Engineer: The starting design is a 118-residue nanobody against a DUF2004 domain-containing protein from Flavobacterium.

Target: MHKTTFLFFWLLLQVQAQSGLPLVKGFEKADFTHPDQQEYQRSWVVNQRSIVLDIYFDNPQTNAEELQQINAFIAQIDTWDNQFCQQFKTDIQSGTKNMVRDYFEFHSELINGKSDQFLKMTRLKRIGIFPNSPEYYAVFDYSLDPEQTDYLLVITVDKNGKILSITIES

Nanobody: QVQLVETGGGLVQPGGSLKLSCAASGSLASLLIVGWYRQAPGKQRELVATMFGDKVIRSEDSVKGRFTISRDNAKNTVYLQMNSLKPEDTAVYYCNAYEFRGGYREYWGQGTQVTVSS

Here is the predicted structure of the unmutated complex.
Amino acid sequence: MHKTTFLFFWLLLQVQAQSGLPLVKGFEKADFTHPDQQEYQRSWVVNQRSIVLDIYFDNPQTNAEELQQINAFIAQIDTWDNQFCQQFKTDIQSGTKNMVRDYFEFHSELINGKSDQFLKMTRLKRIGIFPNSPEYYAVFDYSLDPEQTDYLLVITVDKNGKILSITIES
Amino acid sequence: QVQLVETGGGLVQPGGSLKLSCAASGSLASLLIVGWYRQAPGKQRELVATMFGDKVIRSEDSVKGRFTISRDNAKNTVYLQMNSLKPEDTAVYYCNAYEFRGGYREYWGQGTQVTVSS
């Protein structure tokens, strides 16, 4: 049974205190009840694996349009995780400089030098969302599972999930 | 802001050797990933060799056994030793680095010409 639609999402925002229907898997306005708190954290399931989902506000006041954009972004995360993992496969095979191949080669001992083993072990660990940032919207932190490295493979995206950069962080 | 400056290019006969240097204006130790790339006329810029920390993580197959990348953090310099040079090695050689501290940054040098010709 489908619990929400875009039409019901608009209606639910108008009468939110009275509705028992969930809008979308995501954050609601009530989740942002601490006026001094800029970071909001939740466990989230992406492609059948638990991750950390963080939202970082410059100003902890949110409005309905901002919340709707956050939840629209979150609804696409499974798809983007799949696409980014396909990007990793492509980048490992590329002849040009890229951070994915550098990350792969640096960890070659952990993965016996095999790209299929790398793709199996590389897992999304955390997403940070920055609704107020003018430069980017979110970061996706990938690492190896089981965790045996201090280095993250980080994908920075815009609000539509377009890759802005892929970097190695620690 | 880091600047990278390549030196050591020039004209050399086939079978000869050259050593390229890349001087960094800041601390090389903060540049975790360093590398050499080359671009021949009409071609895309291609990897030659890359280091992550003190570990060589890649060398292009056509240069393995002939070219060696190294770094000296005390001198803030990255090197490329090129031996047994062939005409096919003729290209502009570029130094590249990534800095992690204070966010990521990518730096490229202006390049140095290597010409292998009889």

How does it sit, numbering each chain sequentially?

Analyst: Binder I33 and CDR2 lie against the target helix bearing M99, R101, D102, E105 and F106. Binder F100 and Y104 reach strand residues I168 and T167, while binder L32 and Y37 meet loop residues Y151 and K97. All structures and outcomes here are computed, not measured.

Engineer: Replacements are always in the binder, and the residues they touch are the target's. Take L to R at position 32, I to V at 57, R to Y at 58 and Y to D at 98. L32 touches Y151; I57, D102, E105 and F106; R58, R101 and E105; Y98, K97 and M99. Does this step make it stick better?

Analyst: No, predicted binding is worse. No reliable pose emerges, and the four replacements cannot be separated.

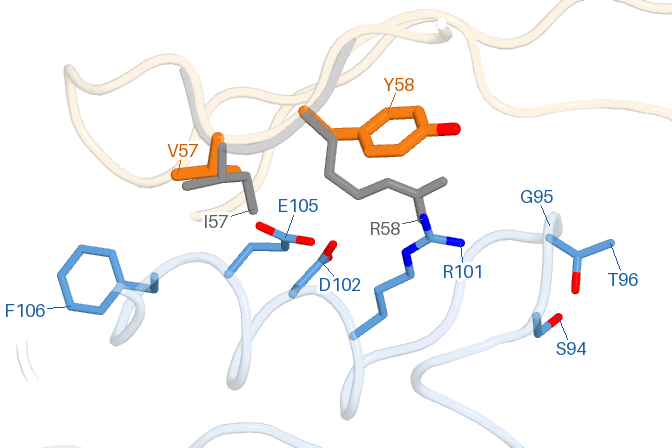
Binder R to Y at 58 and I to V at 57, overlaid on the earlier pose near target R101, D102 and F106, with old side chains gray, new ones orange and target residues blue. Here and below, any dashes link polar atoms that lie close in one sampled model; the discussion ignores those that don't recur across predictions.

Engineer: Is I to T at position 33, which rests on M99 and D102, affinity-enhancing or reducing?

Analyst: It is expected to be reducing, with no dependable pose. Smaller, polar threonine probably covers M99 less well.

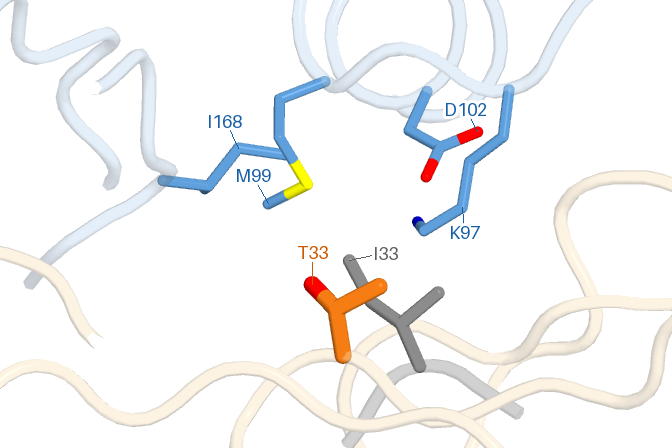
Binder I to T at 33, near target M99 and D102.

Engineer: Take K to N at position 55 and R to Y at 58. K55 lies against F106 and hydrogen-bonds to its backbone; R58 sits by like-charged R101. Will this bind worse?

Analyst: Yes, worse in the prediction, and the placement is uncertain. Asparagine may be too short for that bond, though either replacement could be responsible.

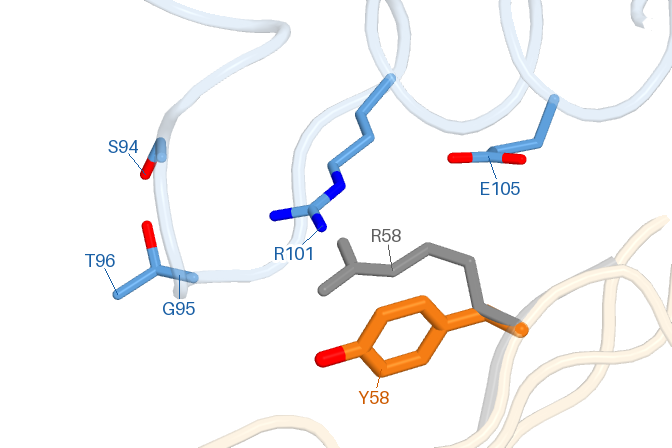
Binder R to Y at 58, overlaid on the earlier pose near target R101 and E105.

Engineer: Do I to W at position 57 and R to Y at 58, both against the helix around E105, increase affinity?

Analyst: No, a decrease is expected, without a settled pose. Tryptophan may crowd the helix, but tyrosine is also a suspect.

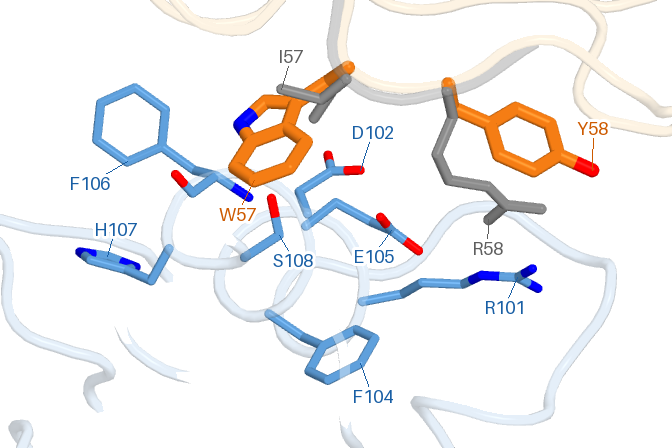
Binder I to W at 57 and R to Y at 58, overlaid on the earlier pose near target R101, E105 and F106.

Engineer: Next, F to M at position 52 and F to I at 100. F52 touches F106, Y151 and I168; F100 touches I168. Does this bind less well than the starting design?

Analyst: No, it is predicted to bind better and becomes the incumbent. M52 keeps all three partners, while I100 only grazes I168, E169 and S170. Flexible methionine may fit that hydrophobic cluster better, though neither replacement is isolated.

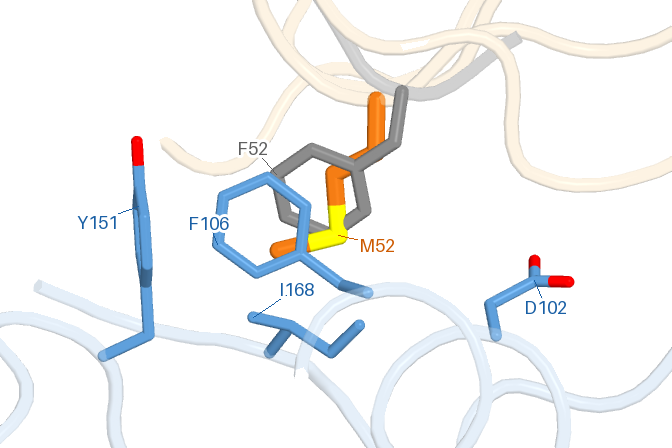
Binder F to M at 52, among target F106, Y151 and I168.

Engineer: Take R to Y at position 58, Y to F at 98, I to H at 100 and E to L at 106. R58 touches R101, Y98 touches M99, I100 skims the strand, and binder E106 forms a salt bridge with K97. Is binding stronger?

Analyst: No, predicted binding weakens greatly, with no trustworthy pose. Leucine cannot make that salt bridge, which is one possible cause.

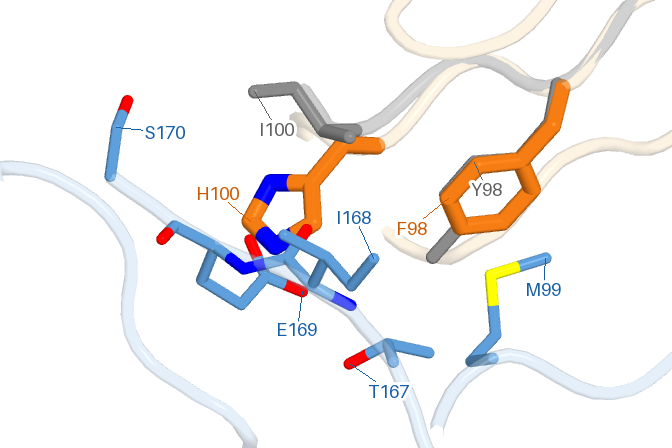
Binder I to H at 100 and Y to F at 98, overlaid on the earlier pose near target M99 and I168.

Engineer: Do I to Q at position 57, against D102, E105 and F106, and Y to F at 104, against T167, improve the grip?

Analyst: No, the predicted grip is far worse and the pose unresolved. Polar glutamine may suit F106 poorly, or the tyrosine hydroxyl may matter.

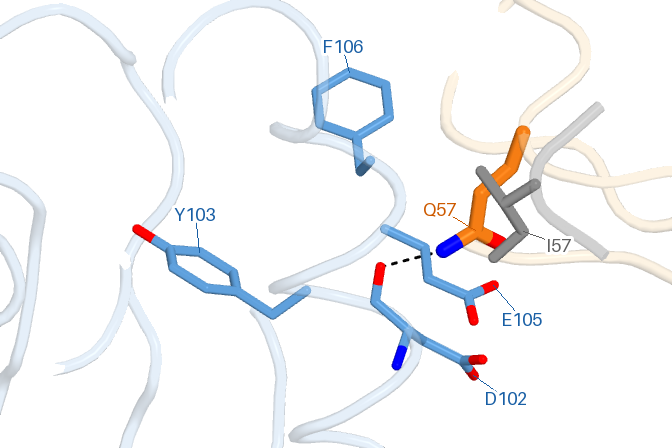
Binder I to Q at 57, near target D102, E105 and F106.

Engineer: G53 has no steady contact. Is G to A at position 53 enhancing or reducing?

Analyst: It is expected to be enhancing, and carries forward. A53 brushes F106 and Y151. Its methyl may fill a small gap or steady CDR2.

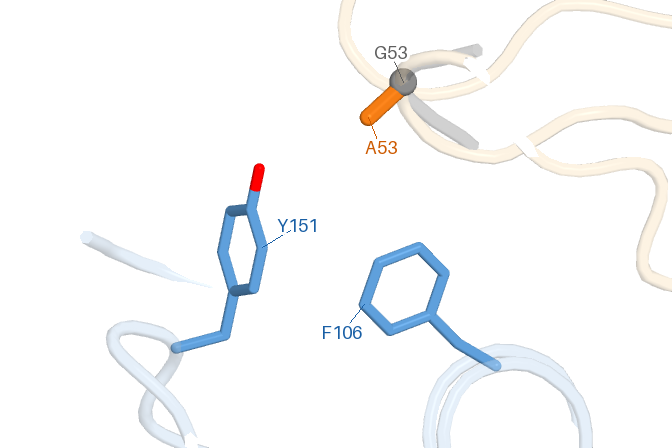
Binder G to A at 53, beside target F106 and Y151.

Engineer: Take Y to E at position 98, which touches M99, and I to M at 100, which skims I168 and S170. Will that bind worse?

Analyst: No, far better by prediction, and both stay. E98 forms a salt bridge with K97, despite like-charged D102 nearby. M100 nestles against M99, T167 and I168. Charge pairing and a longer hydrophobic reach plausibly both help.

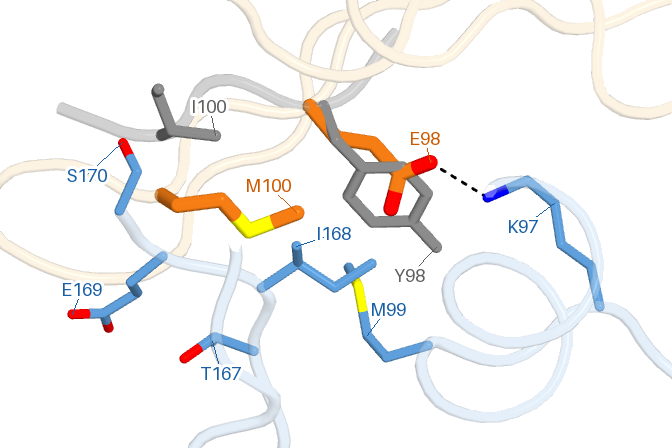
Binder I to M at 100 and Y to E at 98, near target K97, M99, T167 and I168.

Engineer: Do K to L at position 55 and I to M at 57 increase affinity? K55 bonds to the F106 backbone; I57 touches D102, E105 and F106.

Analyst: No, a large decrease is expected, with no credible pose. Leucine's side chain cannot donate a hydrogen bond, though methionine may contribute.

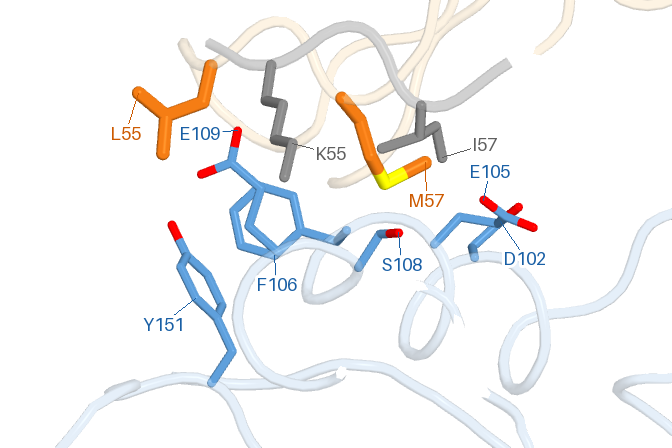
Binder I to M at 57 and K to L at 55, near target D102, E105 and F106.

Engineer: Take M to W at position 52, amid F106, Y151 and I168, and R to D at 58, which now touches R101 and forms a salt bridge with D102. Does this bind less well than the incumbent?

Analyst: Yes, far less well in the prediction, and the pose is uncertain. Tryptophan may overfill the cluster, and aspartate could repel D102.

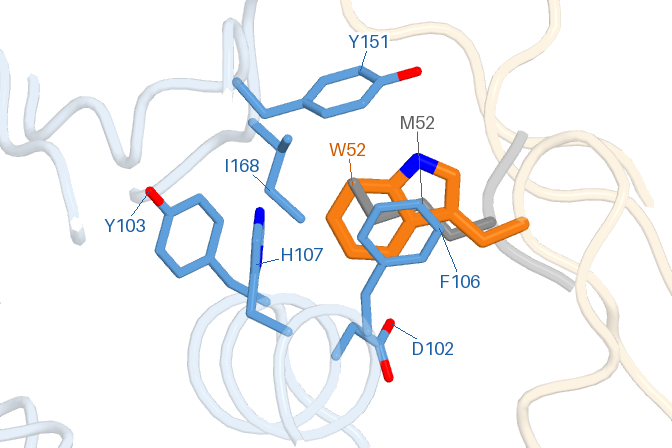
Binder M to W at 52, among target F106, Y151 and I168.

Engineer: Consider S to D at position 30, R to W at 58, E to R at 99 and R to K at 101. Only R58 has steady contacts, with target R101 and D102. Is binding stronger?

Analyst: Yes, stronger binding is predicted, and all four join the incumbent. W58 grazes target R101; the others still lack steady partners. Binder L47 gains K97, while I33 loses M99. Relieved repulsion may help, but a salt bridge also goes, so the contacts explain little.

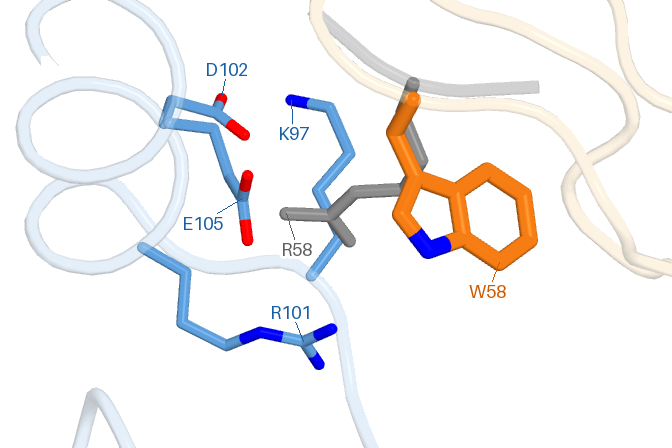
Binder R to W at 58, near target R101 and D102.

Engineer: Do L to F at position 32, against Y151 and I168, and Y to S at 104, against M99 and T167, make it stick better?

Analyst: No, predicted binding is far worse. F32 keeps only Y151, and S104 has no steady partner. Binder I33 regains M99, but M100 loses M99 and T167, suggesting that the tyrosine supports it.

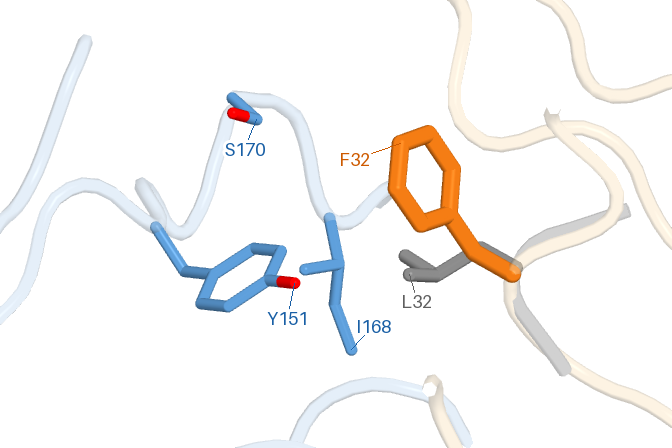
Binder L to F at 32, near target Y151 and I168.

Engineer: Take D to S at position 30, W to R at 58, M to F at 100 and Y to R at 104. D30 has no steady partner, W58 grazes R101, M100 and Y104 share M99 and T167, and M100 also touches I168. Enhancing or reducing?

Analyst: Expected to be strongly reducing. S30 stays unengaged, R58 again faces like-charged R101, F100 touches only E169, and R104 only M99. Binder L47 and T50 lose K97. Poorer strand coverage is a plausible cause.

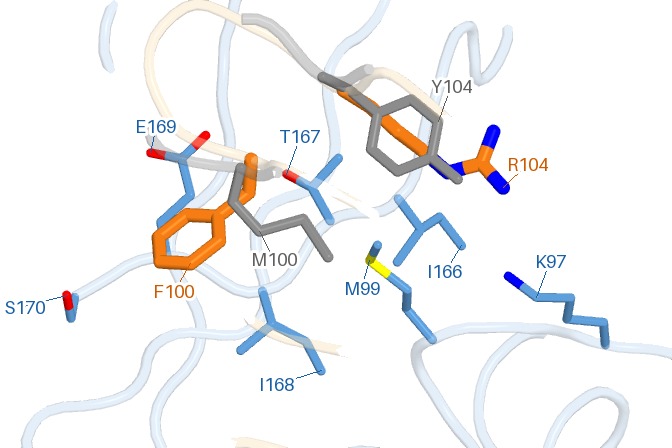
Binder M to F at 100 and Y to R at 104, near target M99, T167 and E169.

Engineer: What about A to G at position 53, E to D at 98, M to F at 100 and Y to R at 104? A53 brushes F106 and Y151, E98 pairs with K97, and the other two cover M99 and the strand. Will it bind worse?

Analyst: Yes, far worse by prediction, with no reliable pose. The helpful methyl is gone and aspartate may fall short of K97, but no single cause is established.

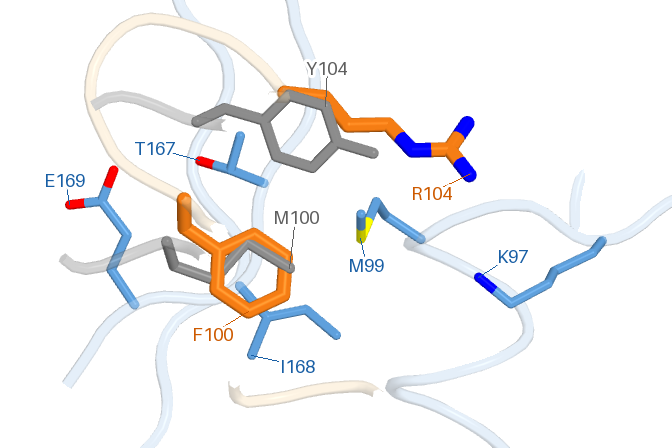
Binder M to F at 100 and Y to R at 104, near target M99, T167 and I168.

Engineer: Do K to H at position 55, bonded to the F106 backbone, and Y to S at 104, against M99 and T167, increase affinity?

Analyst: No, a large decrease is expected. H55 touches F106 without the hydrogen bond, and S104 merely brushes its partners. Binder I33 regains M99, but M100 again loses M99 and T167, consistent with needing the tyrosine's support.

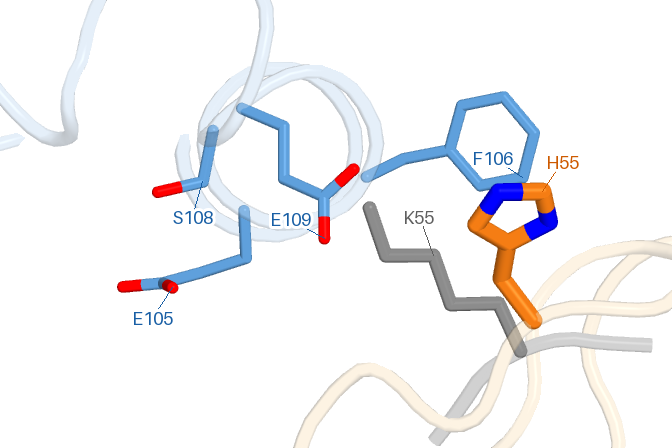
Binder K to H at 55, near target F106 and E109.

Engineer: Which design comes out best?

Analyst: The one carrying D30, M52, A53, W58, E98, R99, M100 and K101. It has a confidently modelled interface and is predicted to bind far better than the start.

Final sequence: QVQLVETGGGLVQPGGSLKLSCAASGSLADLLIVGWYRQAPGKQRELVATMMADKVIWSEDSVKGRFTISRDNAKNTVYLQMNSLKPEDTAVYYCNAERMKGGYREYWGQGTQVTVSS

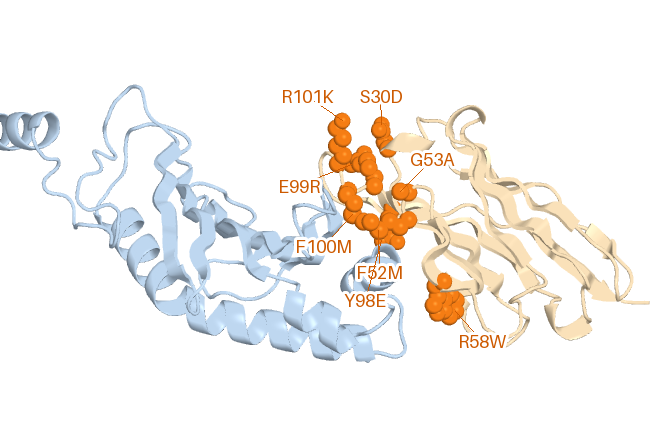
The final complex, target pale blue and binder pale orange, with side chains that differ from the start as orange spheres.

Engineer: What does this target want from a binder?

Analyst: The predictions favor moderately sized hydrophobic side chains around target F106, Y151 and I168: binder L32 and M52, with A53 at the edge. Along the helix they favor binder I33 and I57, plus K55 bonding to the F106 backbone. Binder E98 complements target K97, which L47 and T50 also touch, while M100 and Y104 cover target M99 and the strand.

They disfavor threonine at 33 and, less certainly because those replacements come in groups, bulky rings at 32, 52 or 100, tyrosine or aspartate at 58, and giving up K55, I57 or Y104.